The target was a KTSC domain-containing protein from Flavobacteriaceae.

Target sequence: MTRFFKVSILISILTITISCGGKDCNSIDGSFDNYKNAMQVIKSSDFKFSDNCNTGKSSWIYDAEYYSCDGNIGYLIIETKSKNYIHSGVPIEMWNEFKNADSFGKYYNRNLKGRFRLTL

Starting nanobody, numbered sequentially along the chain: QVQLVESGGGLVQAGDSLRLSCAASGRTPRIRTMAWFRQAPGKEREFVAAIGVRFDVTYYADSVRGRFTISKDNAKNTVNLRMNSLKSEDTAIYYCAAATGLISLRSIRPSDADYWGQGTQVTVSS

Modelled complex:
């Protein structure tokens, strides 16, 4: 028997008393309600390392962004015309390989697709 | 380059609403963030609201949260700020800004902006 209501009330009271200063990326617990929530949290958090790459040569990847709290592992966001993809736990070495790939799409499909899944 | 043009400012009474628009034109590099800042006489330019252009993620200063709404219109290539329940403290020049770099919406600063509009005056009389 779970008592979510009591826990939710206490959490709400605590969040009301906590100052909403800059949010450290270390406070991200890695579990999200859905992809929209994940995007909101990632884009509203401060990261130690953030980077993007010029995807102008790709026919279907419009943008790629990488956010790492420790400079070693991070979130990879892939923007396409119709849908965005969020990967978690992506090593910075793979981000660097992606940035330097001859084909962003081929690298993504071979190395990232279906891997590094966001925890919902 | 990118040109940002604000419109919709004016003189209103406390409690009124206004809608500001920011039109972006020109050859645009990839803009990731659009934001509104404001500057009252004798004060520093302060953050009001931001929107991630592609993802519709938003962030608001505490002083305007719940009263102001930032949104985008991709067909018109505009970003809008609907300001409800205006107060005399909202009197300021409102500036549209655009950023191409990666920034946290919570942490955006004037120095993060690559492009600025010239501003539009909002005056709220009590």
């Amino acid at each position: 028997m779970t008592r979510f209501f009591k826990v939710s009330i206490l959490i709400s009271i605590l969040t009301i008393t906590i100052s909403c200063g800059g949010k450290d990326c270390n406070s991200i617990d890695g579990s999200f309600d859905n992809y929209k929530n994940a995007m909101q949290v990632i884009k509203s958090s401060d990261f130690k390392f953030s980077d993007n790459c010029n995807t102008g040569k790709s026919s279907w990847i419009y943008d790629a962004e990488y956010y790492s709290c420790d400079g070693n592992i991070g979130y990879l966001i892939i923007e396409t015309k119709s849908k965005n993809y969020i990967h978690s736990g992506v090593p910075i070495e793979m981000w660097n390989e992606f940035k330097n790939a001859d084909s962003f799409g081929k690298y993504y499909n071979r190395n990232l697709k279906g891997r590094f899944r966001l925890t919902l | 380059q990118v040109q940002l043009v604000e419109s919709g400012g004016g003189l209103v009474q406390a409690g009124d609403s206004l809608r500001l628009s920011c039109a972006a034109s020109g050859r645009t590099p990839r803009i990731r963030t659009m934001a509104w800042f404001r500057q009252a006489p004798g004060k520093e330019r302060e953050f009001v609201a931001a929107i991630g252009v592609r993802f519709d993620v938003t962030y608001y200063a505490d002083s305007v949260r719940g009263r102001f709404t930032i949104s985008k219109d991709n067909a018109k290539n505009t970003v809008n700020l609907r300001m409800n329940s205006l107060k005399s403290e909202d009197t300021a020049i409102y500036y549209c800004a655009a950023a191409t770099g990666l920034i946290s919406l919570r942490s955006i600063r004037p120095s993060d902006a690559d492009y600025w509009g010239q501003g539009t005056q909002v005056t709220v009389s009590s």

All structures and binding outcomes here were predicted by computation, and none was measured.

The first mutant changed the nanobody's threonine 58 to glycine, in CDR2, and scored below the starting design, which remained the incumbent. Thr58 had made a backbone hydrogen bond to target Gln40, and the mutant could not be placed reliably. Glycine can form the same bond, but its flexibility may have loosened this stretch.

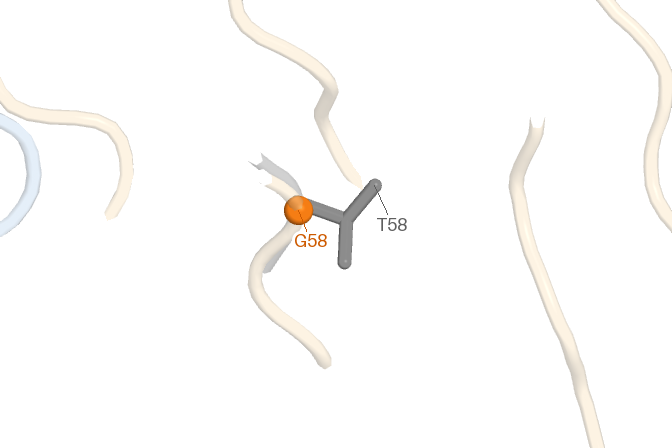
Threonine 58 to glycine, with no target residue close enough to draw; close-ups show old side chains in gray, new ones in orange and target residues in blue. These views use one predicted model apiece and draw its polar contacts as dashes; the text counts only contacts that most of the models share.

Mutating serine 107 to tyrosine, in CDR3, was predicted to improve binding greatly. The serine had hydrogen-bonded to target Asp46, whereas the tyrosine lay against both Asp46 and Asp24 and hydrogen-bonded to the latter. Its longer reach and broad ring apparently outweighed the loss of the binder's Ser104 bond to Asp46 and Arg106 contact with target Lys23. This mutant became the incumbent.

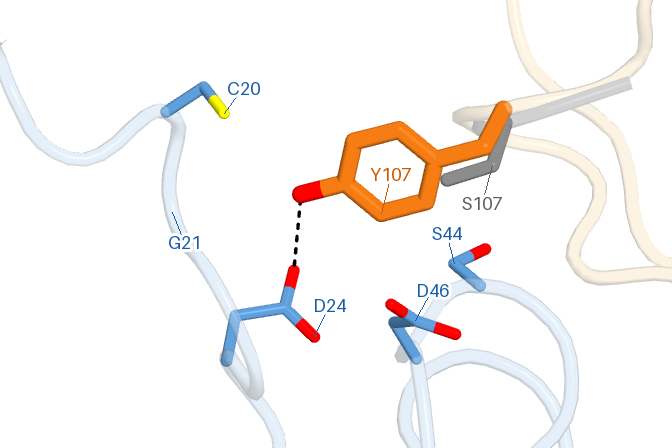
Serine 107 to tyrosine, with target Asp24, Ser44 and Asp46.

A mutant combining phenylalanine 55 to tyrosine, tyrosine 59 to valine and serine 104 to tyrosine scored far below the incumbent. In CDR2, Phe55 had rested on target Met39, Lys43, Glu65, Ile77 and Asn84, and Tyr59 had grazed Ser44. In CDR3, Ser104 had hydrogen-bonded to the backbone of target Ser44 and Ser45. No dependable pose emerged, and no single mutation could be blamed.

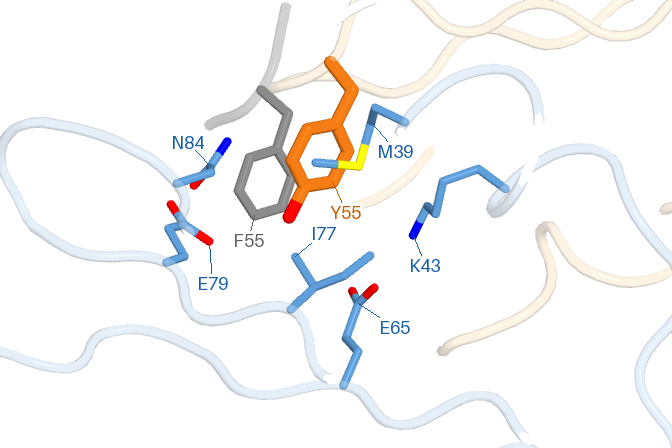
Phenylalanine 55 to tyrosine, with target Met39, Lys43, Glu65, Ile77 and Asn84.

With valine 57 to arginine, in CDR2, predicted binding was sharply reduced. Val57 had nestled against target Met39, Gln40 and Lys43, and the mutant had no credible binding mode. A long, positive side chain probably fitted poorly in a snug site beside a lysine.

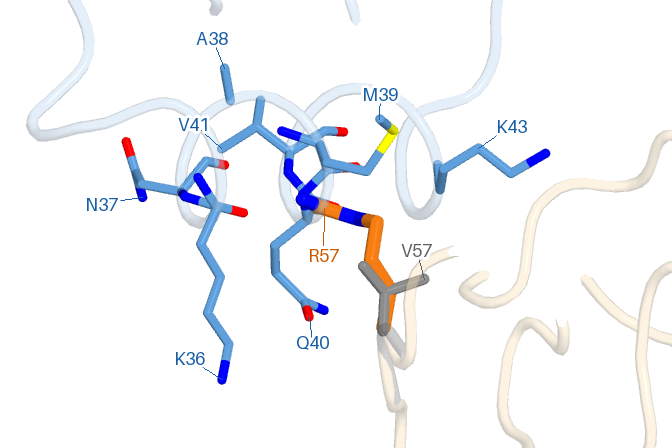
Valine 57 to arginine, laid onto the earlier pose, with target Met39, Gln40 and Lys43.

Changing arginine 30 to leucine, in CDR1, was predicted to weaken binding. Arg30 had formed salt bridges with target Asp63 and Glu79, while the uncharged leucine made no lasting contact. The binder's Arg54 picked up a bridge to Asp63, which seemingly did not make up the loss.

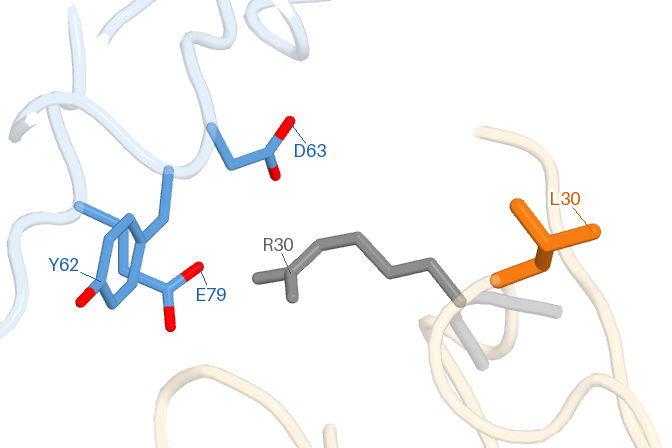
Arginine 30 to leucine, with target Tyr62, Asp63 and Glu79.

Arginine 32 to asparagine, also in CDR1, underperformed badly in silico. Arg32 had leaned on target Asn52 and paired with Asp63 and Glu65. The mutant's pose was uncertain, plausibly because a short, neutral amide could neither span these carboxylates nor balance their charge.

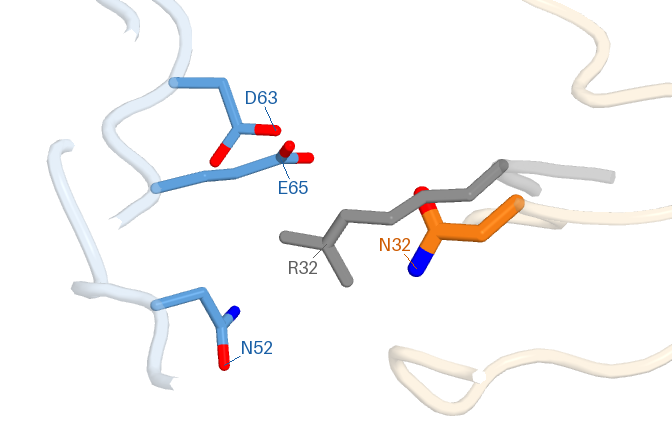
Arginine 32 to asparagine, with target Asn52, Asp63 and Glu65.

Together, arginine 30 to glycine, phenylalanine 55 to histidine and tyrosine 107 to arginine were predicted to impair binding severely. They altered the binder's salt bridges to target Asp63 and Glu79, its ring against Met39 and Ile77, and its hydrogen-bond donor to Asp24 all at once. No convincing complex formed, and their effects could not be separated.

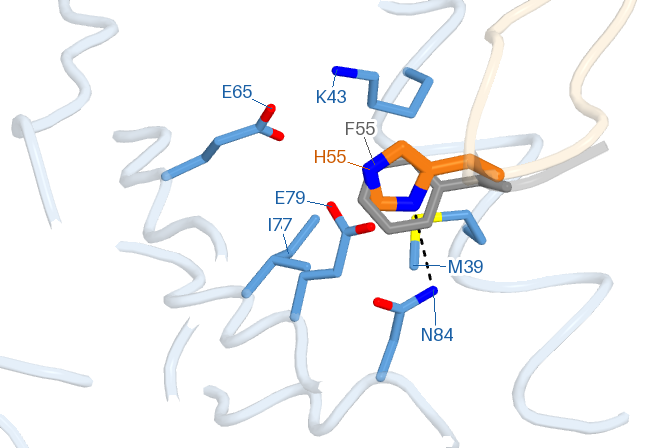
Phenylalanine 55 to histidine, with target Met39, Lys43, Ile77 and Asn84.

The mutant carrying arginine 32 to glutamine, arginine 54 to lysine and phenylalanine 55 to tryptophan scored far below the incumbent. Arg32 had bridged to target Asp63 and Glu65, and Arg54, in CDR2, to Glu79. Lost charge, lysine's narrower hydrogen-bonding reach or a bulkier ring beside target Ile77 could each have contributed to the lack of a trustworthy pose.

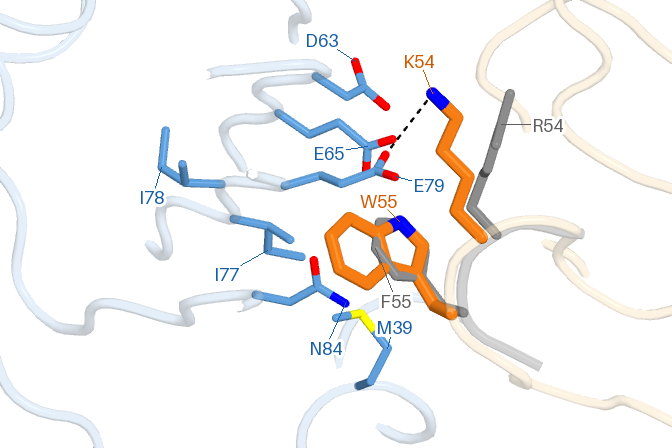
Phenylalanine 55 to tryptophan and arginine 54 to lysine, with target Met39, Asp63, Ile77 and Glu79.

On its own, phenylalanine 55 to tyrosine underperformed in silico. The tyrosine touched the same target residues, Met39, Lys43, Glu65, Ile77 and Asn84, so the contacts did not explain the drop. The added hydroxyl may have been awkward to accommodate without a hydrogen-bond partner.

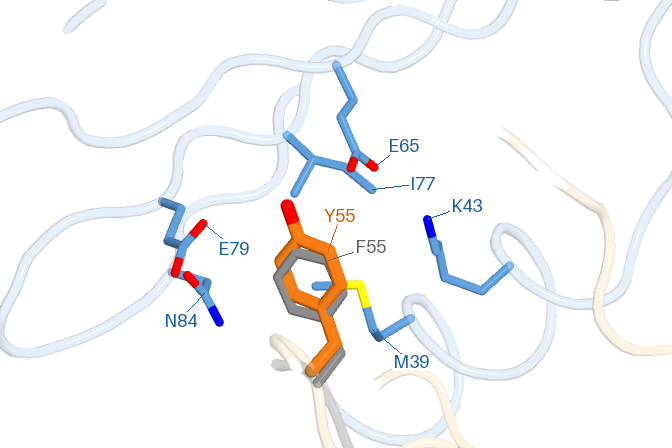
Phenylalanine 55 to tyrosine, with target Met39, Lys43, Glu65, Ile77 and Asn84.

Predicted binding was greatly reduced by leucine 105 to glutamine, in CDR3. Leu105 had shared a backbone-to-backbone hydrogen bond with target Lys43, and the mutant found no well-defined position. Since that bond needs no particular side chain, the hydrophobic leucine may have been holding the loop in place.

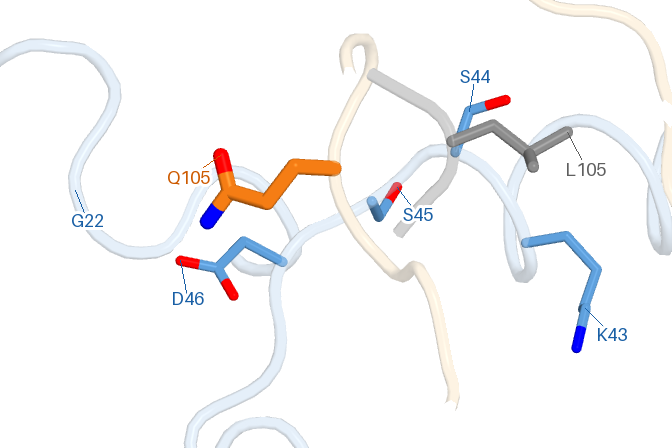
Leucine 105 to glutamine, laid onto the earlier pose, with target Lys43, Ser44, Ser45 and Asp46.

Serine 104 to threonine was predicted to weaken binding markedly. Ser104 had hydrogen-bonded to the backbone of both target Ser44 and Ser45. Threonine pressed against these residues and Asp46 but kept only the bond to Ser45, suggesting that its extra methyl group pushed the hydroxyl out of position.

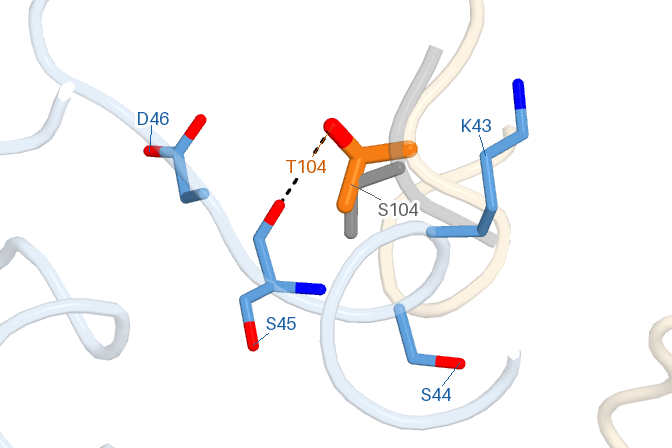
Serine 104 to threonine, with target Ser44, Ser45 and Asp46.

Isoleucine 103 to valine, in CDR3, outperformed the incumbent in silico and replaced it. Both side chains merely brushed target Lys43, so the contacts offered no explanation for the gain.

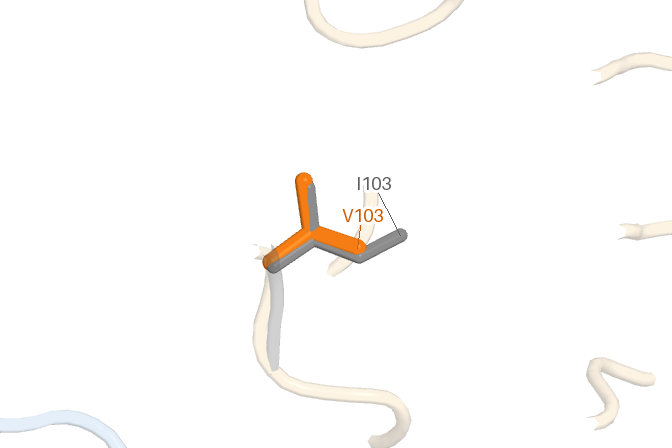
Isoleucine 103 to valine, with no target residue close enough to draw.

Combining arginine 30 to glycine, isoleucine 31 to threonine and tyrosine 107 to arginine was predicted to impair binding substantially. Gly30 gave up the salt bridge to target Asp63, and position 31, in CDR1, had no persistent contact before or after. Arg107 touched target Cys20 and paired with Asp46, but lacked the tyrosine's bond to Asp24. The binder's Arg106 lost its bridge to Asp24 while gaining contact with target Lys23, Ser104 lost its bond to Ser45, and Phe55 left Lys43. The new salt bridge apparently could not offset these shared losses.

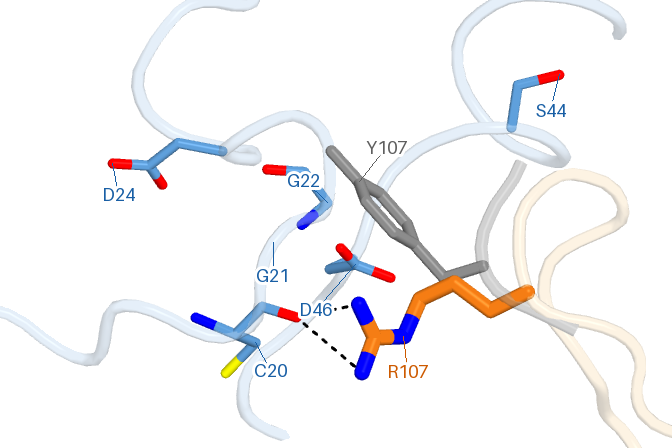
Tyrosine 107 to arginine, with target Cys20, Asp24 and Asp46.

A mutant with proline 29 to serine, glycine 52 to aspartate and phenylalanine 55 to histidine scored above the incumbent and took its place. Neither residue at position 29, in CDR1, engaged the target consistently. Nor had Gly52, in CDR2, but Asp52 formed a salt bridge with target Lys43. His55 kept the ring contacts with target Met39, Ile77 and Asn84 while releasing Lys43, and the binder's Arg54 shifted its packing from Glu79 to Asp63. The new charge pair was a plausible contributor, though no mutation was isolated.

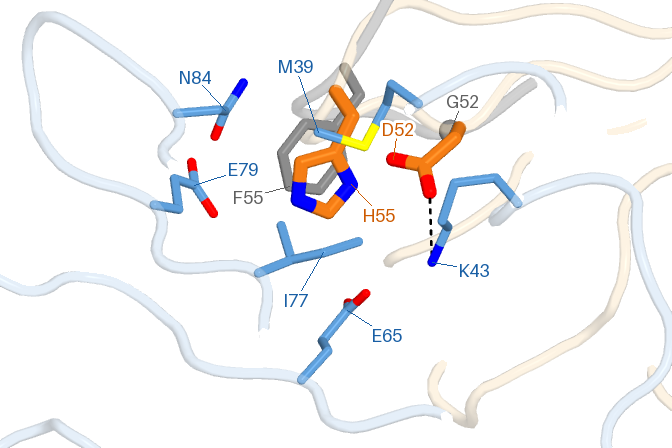
Phenylalanine 55 to histidine and glycine 52 to aspartate, with target Met39, Lys43, Ile77 and Asn84.

Leucine 105 to serine scored far below the incumbent. Leu105 had lain against target Lys43 and bonded to its backbone, whereas in a shifted pose the serine sat on Ser44 and Ser45 and hydrogen-bonded to Ser45 and Asp46. The binder's Tyr59 gained a bond to the Lys43 backbone, but Asp52 lost its packing on that lysine and Ser104 lost its bonds to the target backbone. As with glutamine, a polar residue seemed unable to seat the loop as leucine had.

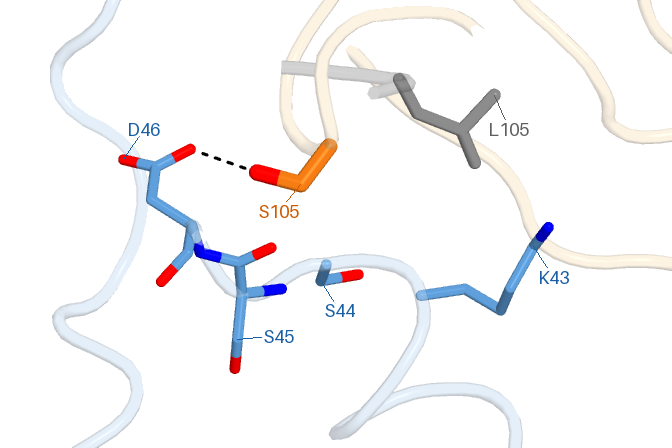
Leucine 105 to serine, with the old binder laid onto the new pose beside target Lys43, Ser44, Ser45 and Asp46.

Predicted binding was much reduced by the combination of aspartate 52 to glycine, histidine 55 to phenylalanine and tyrosine 107 to serine. These restored starting residues, removing the salt bridge to target Lys43 and the tyrosine's hold on Asp24, and the binder's Leu105 stopped packing against Lys43. Phe55 touched target Lys43 and Glu79, Arg54 returned to Glu79, and Ser104 and Ser107 bonded to Asp46, apparently without compensating. The result agreed with the earlier gain from Tyr107 alone.

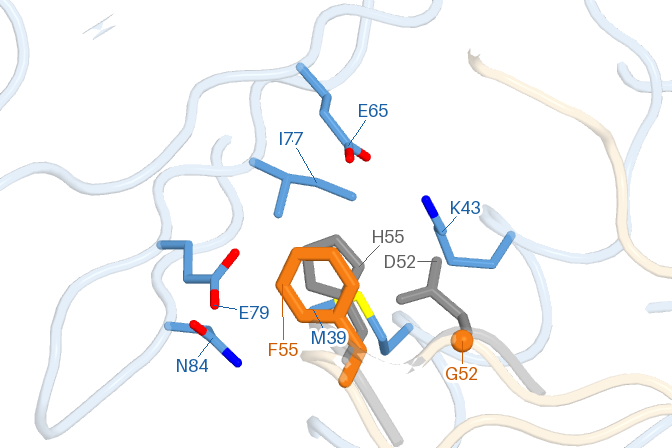
Histidine 55 to phenylalanine and aspartate 52 to glycine, with the old binder laid onto the new pose beside target Met39, Lys43 and Ile77.

The best design carried Ser29, Asp52, His55, Val103 and Tyr107. It scored far above the starting nanobody and had a confidently predicted interface.

Final sequence: QVQLVESGGGLVQAGDSLRLSCAASGRTSRIRTMAWFRQAPGKEREFVAAIDVRHDVTYYADSVRGRFTISKDNAKNTVNLRMNSLKSEDTAIYYCAAATGLVSLRYIRPSDADYWGQGTQVTVSS

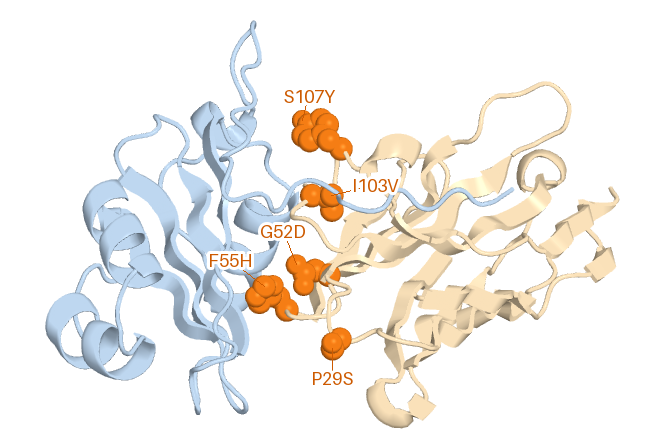
The final complex, with the target in pale blue, the binder in pale orange and side chains that differ from the start as orange spheres.

Overall, the predictions favored binder arginines facing the target's acidic strands, with Arg32 on Asp63 and Glu65 and Arg54 on Glu79. Arg30 was preferable to leucine, although it made no steady contact in the final complex. In CDR2, they favored a compact Val57 against target Met39, Gln40 and Lys43, threonine over glycine at 58, and a modest ring at 55, either phenylalanine or histidine, the latter successful alongside Ser29 and an Asp52 paired with Lys43.

In CDR3, the preferred residues were valine at 103, a small serine at 104 bonding to the target backbone, a hydrophobic leucine at 105 and, in the clearest single gain, tyrosine at 107 across target Asp24 and Asp46. The binder's Arg106 also paired with Asp24, and Leu102, never mutated, covered target Ser50 to Asn52, Glu65 and Tyr67. The predictions argued against removing the CDR1 charges, adding a hydroxyl to the ring at 55, placing arginine at 57, enlarging 104 or making 105 polar.